# Reshaping a minibinder against a GFA family protein

The binder covered a surface of loops and helices on a GFA family protein from Alphaproteobacteria, where small and hydrophobic side chains lay among charged ones. An 81-residue minibinder, it met this surface mainly through its second helix.

Target sequence: MSGTARGGGCLCGAVRYEISGEPRFSPLCHCRMCQRWTGSAMLATVAFDRDAVVFTQGEPRIYWSSAVSERGFCPDCGSSLFTRYASEGAFDGIIFIALGTLDDPESVRPDVHYGAEGELSWMRREDGLTRVHIDVDDPGQQNAHFERLIAASGAIHVEGGR

Starting binder: GEEERLRAFREELERLEERGMRALRRLKAAGDPEGLRRAKERFLIALNNIQRRAVRELPDPSEINRRALAIARRATEIVRS

The two are predicted to dock like this:
């Protein structure tokens, strides 16, 4: 049972948040933007309803990383905290928390690979999860693209638990 | 090479900017707020797609990213005004 609030924050403690809802799904993102932004081989994320996440201490600084995406980070220590999208569609109202900033990162299990075209070969593991590529050639299909990601997330069983 | 790829991205971005901004100005002048909102969203998604390709294909995508973001700001300003 994981209906209790989750907490998290940056390395230095200047920015803290609490989450009152359950995860929607949890993608491992291998895209080149996530790799460059974090300096890591991939970014593990957890999707929540935006309204379920409240910043209780400090304020993240916003980096507008693309025409449709924003990335929140701690202005004091640089910790990557979240990504979110300004476009309407399947991800409207959703925030992707950087999984490693949760106080208990073991409380969430990733369930899909996203941006898999950027996956570094030496990182690849046979974990049984579906791999989804980002479709960058059809600007009119971003909503369908995000819906495909949600569907591929391994049948997230969000009823009563996750 | 790489200079030629960067030039191709610049040209693609310029063509997208021209078409997208023209469409927004036309819809704003026509008083079609729903059409304007939809056109802005499609334009921003197209800019994002160029940015994602540039980050993947160029060793230094920073010029393309900066220009795409500047265009996105101007597009948003047209819709707000």
């Amino acid at each position: 049972m994981s209906g209790t609030a989750r907490g998290g924050g940056c390395l230095c403690g200047a920015v803290r948040y609490e989450i009152s809802g359950e995860p929607r799904f949890s993608p491992l993102c291998h895209c080149r933007m996530c790799q460059r932004w974090t300096g890591s081989a991939m970014l593990a994320t957890v999707a929540f309803d935006r309204d379920a996440v409240v910043f209780t201490q400090g304020e993240p600084r916003i980096y507008w990383s693309s025409a449709v995406s924003e990335r929140g980070f701690c202005p004091d220590c640089g910790s990557s905290l979240f990504t979110r999208y300004a476009s309407e569609g399947a991800f409207d109202g959703i925030i992707f928390i950087a999984l490693g900033t949760l106080d208990d990162p073991e409380s969430v299990r990733p369930d899909v690979h996203y941006g898999a075209e950027g996956e570094l070969s030496w990182m690849r593991r046979e974990d049984g999860l579906t791999r989804v590529h980002i479709d960058v050639d059809d600007p009119g299909q971003q909503n369908a693209h995000f819906e495909r990601l949600i569907a591929a997330s391994g049948a997230i069983h969000v009823e009563g638990g996750r | 090479g790489e200079e030629e790829r960067l030039r191709a991205f610049r040209e693609e971005l310029e063509r997208l900017e021209e078409r997208g901004m023209r469409a927004l100005r036309r819809l704003k002048a026509a008083g079609d707020p729903e059409g304007l909102r939809r056109a802005k969203e499609r334009f921003l998604i197209a800019l994002n797609n160029i940015q994602r390709r540039a980050v993947r294909e160029l060793p230094d995508p920073s010029e393309i990213n900066r220009r795409a973001l500047a265009i996105a700001r101007r597009a948003t300003e047209i819709v707000r005004s």

All structures and effects on binding were computed rather than measured. Each mutant was made from, and compared with, the current lead, initially the starting binder. Replacements always refer to the binder.

## 1. L47Y+V55D

According to the structural model, L47Y+V55D decreased binding. Binder L47 had rested against target A67, which tyrosine only grazed. Binder D55 traded valine's packing against target M33 for backbone hydrogen bonds and a salt bridge to target R36, apparently too little compensation.

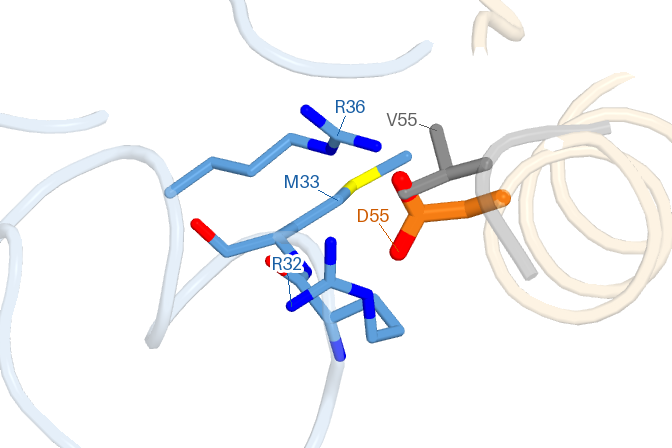
V55D beside target R32, M33 and R36, with the old side chain gray, the new one orange and target residues blue. Dashes in these pictures mark polar contacts in a single prediction; the text goes by what most predictions agree on, which may be fewer bonds.

## 2. R37E+L44E

Predicted affinity went down with R37E+L44E. Binder R37 had formed a salt bridge with target E88, and binder L44 had touched target A67. The mutant could not be placed reliably, so charge repulsion and lost hydrophobic contact were only possible explanations.

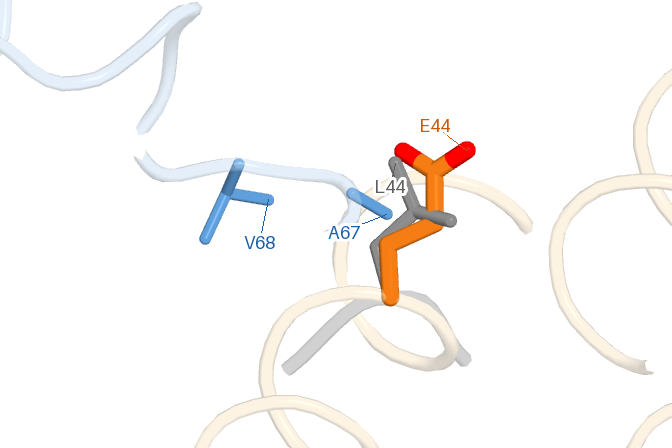
L44E beside target A67 and V68.

## 3. N49F+Q51H

Edited by N49F+Q51H, the binder was expected to bind far less strongly. Binder N49 had touched target V136, while binder Q51 had met target S66 and hydrogen-bonded to the backbone of target A67. No dependable structure emerged to explain the loss.

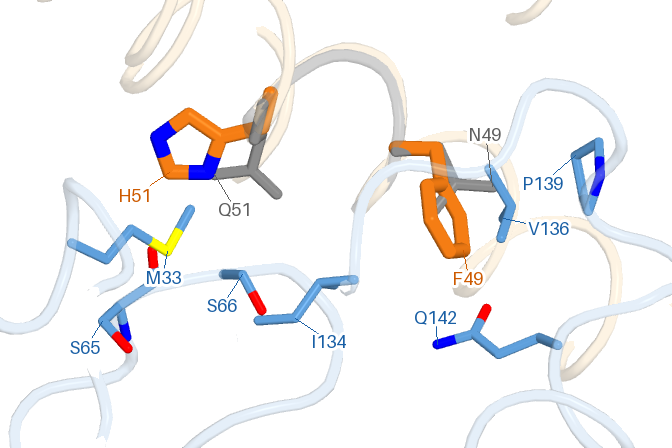
Q51H and N49F near target S65, S66, V136 and P139.

## 4. N49T+R52Y

With N49T+R52Y, computed binding was comparable, and the current lead stayed. Binder T49 still touched target V136. Binder Y52 gave up arginine's contacts with target M33 and V136, kept target I134, and reached target C31 and E117, hydrogen-bonding to the latter. Packing lost at target S66 and W64 may have offset any gain.

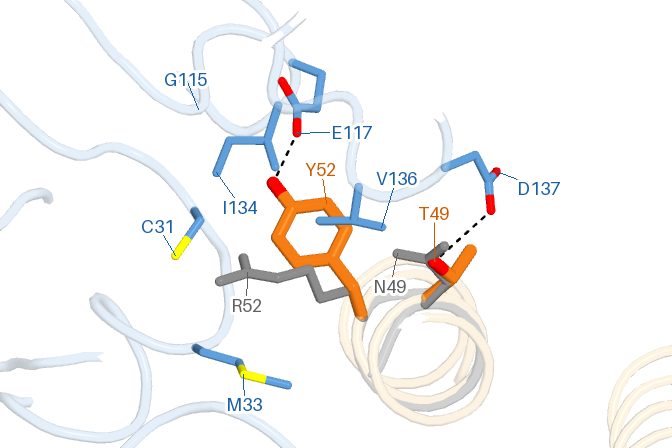
R52Y and N49T near target C31, E117, I134 and V136.

## 5. E41N+N48H

As for E41N+N48H, predicted binding improved greatly, making this mutant the current lead. Both positions kept their packing and hydrogen bonds: binder N41 bonded to the backbone of target E88, and binder H48 to target S66 while lying against target V68. Elsewhere, binder R37, I45 and R56 gained packing with target E88, S87 and E117, respectively, and binder L69 left target W64. Removing a negative charge beside target E88 plausibly helped, as might the histidine ring, but neither replacement was tested alone.

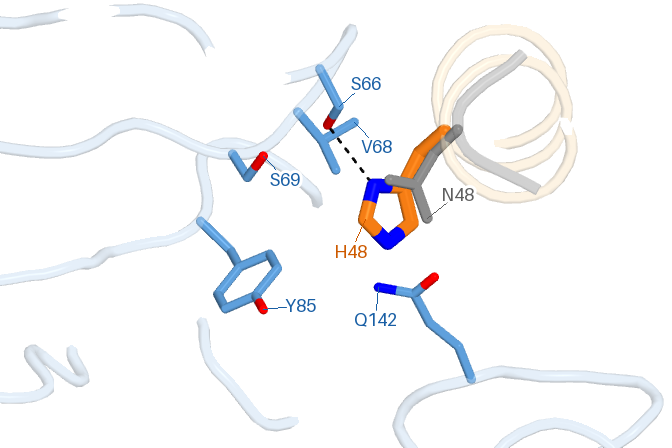
N48H beside target S66, V68 and S69.

## 6. R37E+R52D

In the model, R37E+R52D sharply decreased binding. In the current lead, these arginines formed salt bridges with target E88 and D135, respectively. Binder E37 held no lasting contact, and binder D52 sat near the negative target E117, suggesting that acids suited neither site.

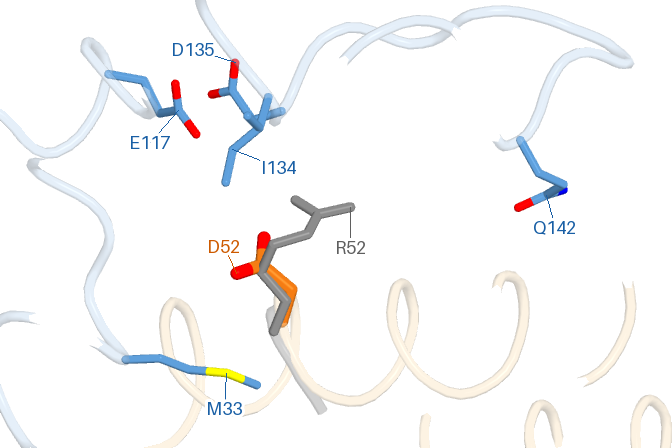
R52D near target E117, I134 and D135.

## 7. N49Y+Q51R

Computed affinity fell steeply with N49Y+Q51R. Binder N49 had only brushed target Q142, whereas tyrosine hydrogen-bonded to the backbone of target V136 and D137. Binder R51 bonded to the backbone of target W64 and S65 instead of A67. Losing glutamine's bond may have mattered, but the richer contacts did not explain so large a fall.

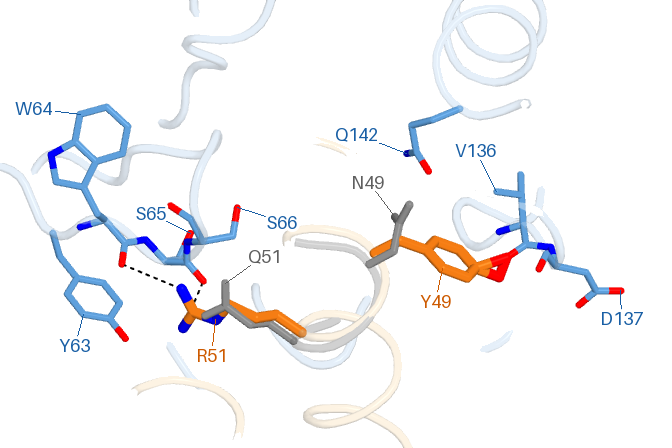
Q51R and N49Y near target W64, S65, V136 and D137.

## 8. R52Q+L58A

Carrying R52Q+L58A, the binder was predicted to bind about as strongly, and neither replacement was kept. Binder Q52 touched target M33 in place of I134 and D135, suggesting that arginine's salt bridge was dispensable. Binder loop position 58 only skimmed target R36 either way.

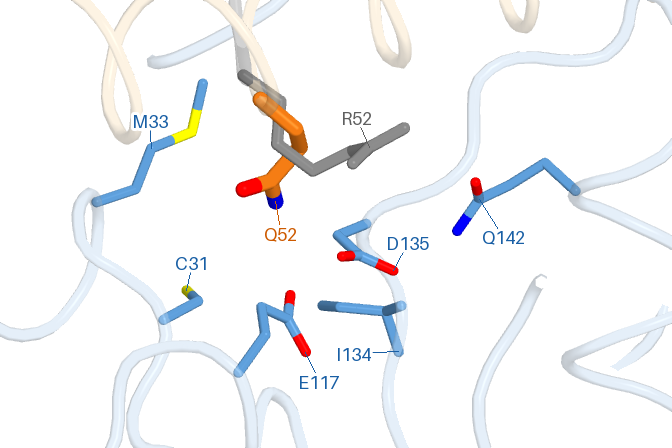
R52Q near target M33, I134 and D135.

## 9. N41E+V55L

Once N41E+V55L was made, modelled binding was far poorer. Binder E41 returned a negative charge to the vicinity of target E88, and binder L55 kept valine's contact with target M33 but not R32. Both repulsion and a poorer fit could have contributed.

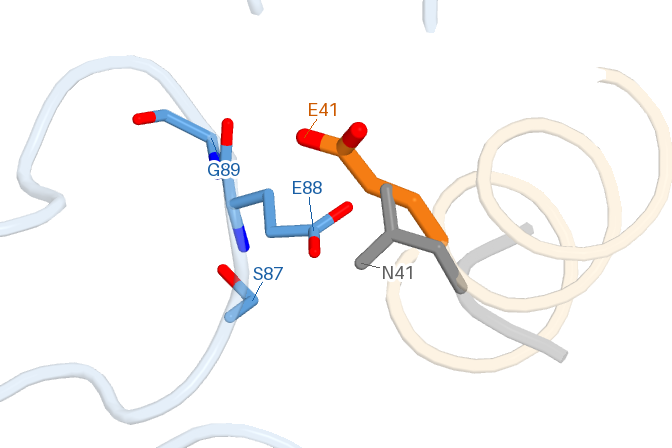
N41E beside target S87, E88 and G89.

## 10. N41K+L47M

In the case of N41K+L47M, predicted binding suffered badly. The new side chains preserved the contacts with target E88 and A67, yet binder R37 lost its salt bridge. A second positive charge nearby may have disturbed that pairing.

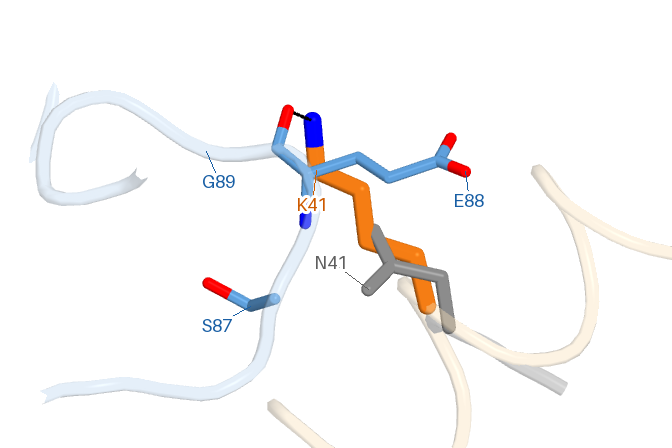
N41K beside target S87, E88 and G89.

## 11. R37K+V55M

The model indicated that R37K+V55M decreased binding. Binder K37 maintained the salt bridge to target E88. Binder M55, like leucine earlier, touched target M33 without R32, and binder R56 again left target R32, hinting that compact valine fitted better.

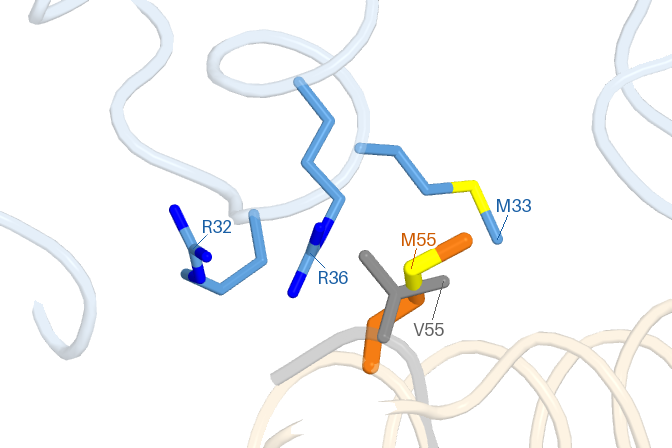
V55M beside target R32, M33 and R36.

## 12. R37E+L47V

Predicted affinity dropped markedly with R37E+L47V. Binder V47 still reached target A67, but binder E37 faced target E88 with a like charge, and binder N41 lost its hydrogen bond there. Repulsion in place of a salt bridge was a likely contributor.

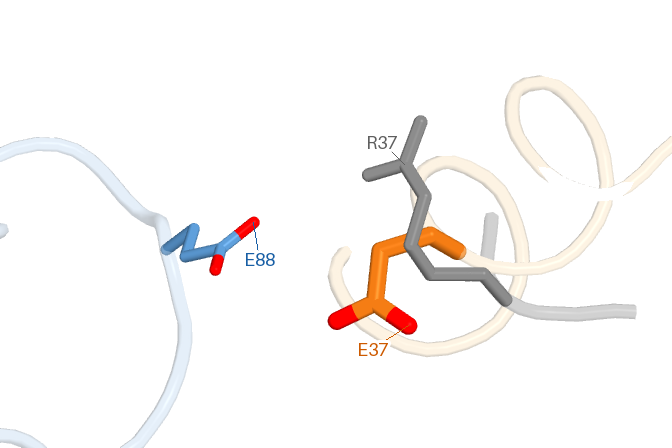
R37E beside target E88.

## 13. R37S+L44I

With R37S+L44I, the binder was expected to hold far less strongly. Binder S37, short and uncharged, scarcely reached target E88, and binder position 44 shifted from target A67 to V68. The missing salt bridge may thus have been costly even without repulsion.

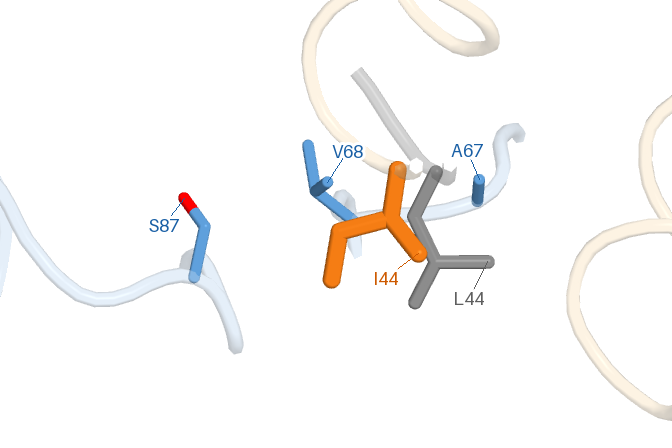
L44I beside target A67, V68 and S87.

## 14. N41R+H48N

After N41R+H48N, computed binding was much poorer. Binder R41 kept asparagine's contacts but, as with lysine, binder R37 lost its salt bridge to target E88. Binder N48 still hydrogen-bonded to target S66 but lacked histidine's packing against it. Either loss could have mattered.

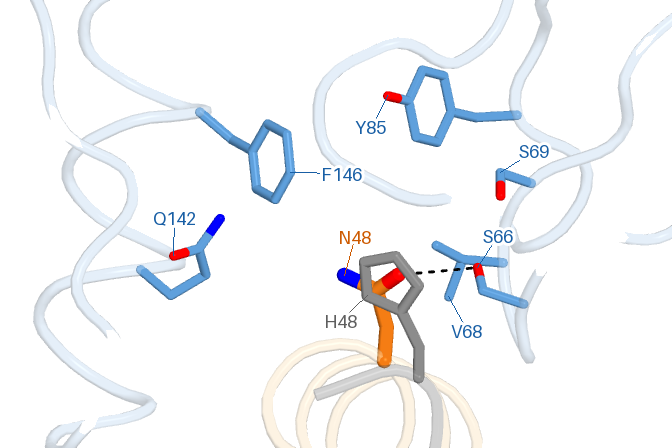
H48N beside target S66, V68 and S69.

## 15. R52Y+T76H

For R52Y+T76H, predicted binding improved, and this mutant became the current lead. Binder Y52 surrendered the salt bridge to target D135, settled against target C31, E117, I134 and V136, and hydrogen-bonded to target E117. Binder position 76, in the third helix, made no lasting contact before or after.

A ring tipped with a hydroxyl plausibly suited this partly hydrophobic, partly acidic patch. Still, R52Y was never tested alone, and it had brought no gain alongside N49T in the starting binder.

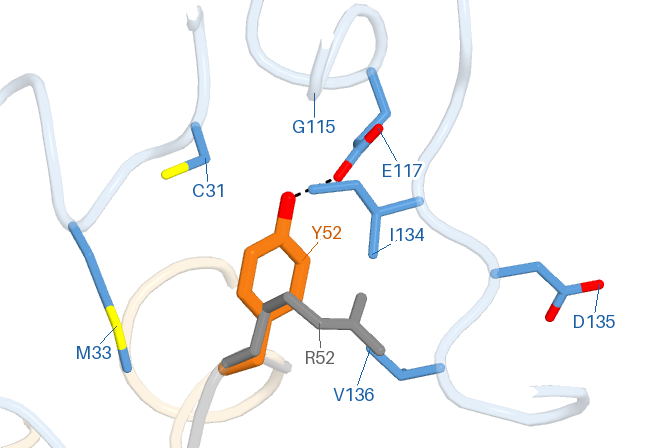
R52Y near target C31, E117, I134 and V136.

## 16. R37P+L58Y

According to the model, R37P+L58Y reduced binding. Binder P37 lost arginine's hold on target E88, and proline may also have strained the helix. Binder Y58, despite its size, only grazed target R36, as leucine had.

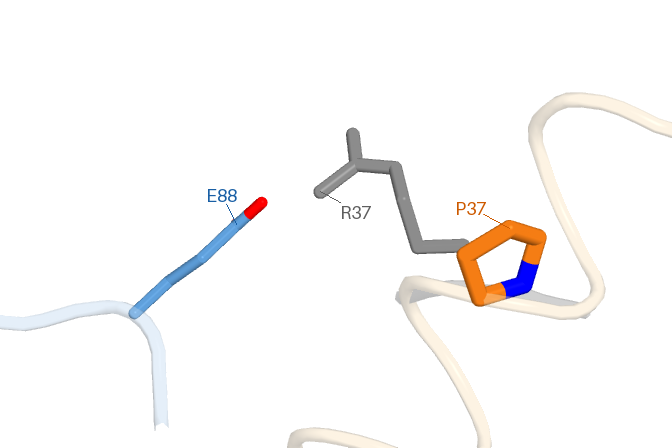
R37P beside target E88.

## 17. L47I+A72K

Computed affinity declined with L47I+A72K. Both positions still touched target A67, and binder K72, in the third helix, added a hydrogen bond to that residue's backbone and packing against target W64. These contacts did not explain the decline.

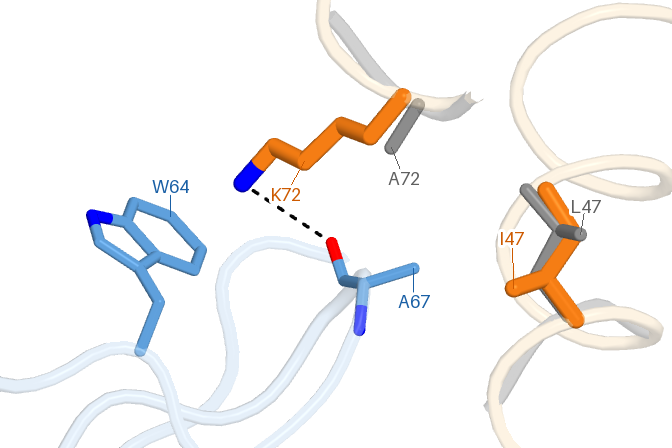
A72K and L47I beside target W64 and A67.

## What this target wanted from a binder

The best design carried E41N+N48H+R52Y+T76H. It was predicted to bind far better than the starting binder, with a confidently modelled interface.

Final binder: GEEERLRAFREELERLEERGMRALRRLKAAGDPEGLRRAKNRFLIALHNIQYRAVRELPDPSEINRRALAIARRAHEIVRS

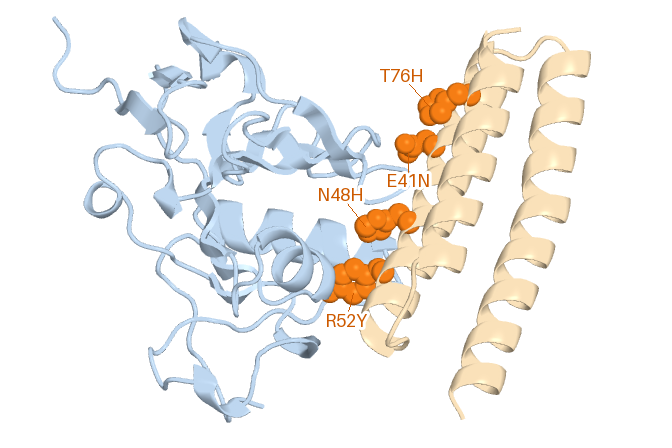
The final complex, with the target pale blue, the binder pale orange and side chains that differ from the start as orange spheres.

The predictions favored a positive side chain at binder position 37 and neutral asparagine at 41, both facing target E88. Along target S66 to V68, they favored hydrogen bonds from binder H48 and Q51, with binder L44, L47 and A72 gathered around target A67. They also favored tyrosine at binder position 52, near target E117 and I134, and compact valine at binder position 55, against target R32 and M33.

They disfavored mutants with acids at binder positions 37, 41 or 52, a positive charge at 41, or longer side chains at 55. Because replacements came in pairs, these preferences remained inferences. Extra contacts alone were a poor guide, since several mutants gained them while losing predicted affinity.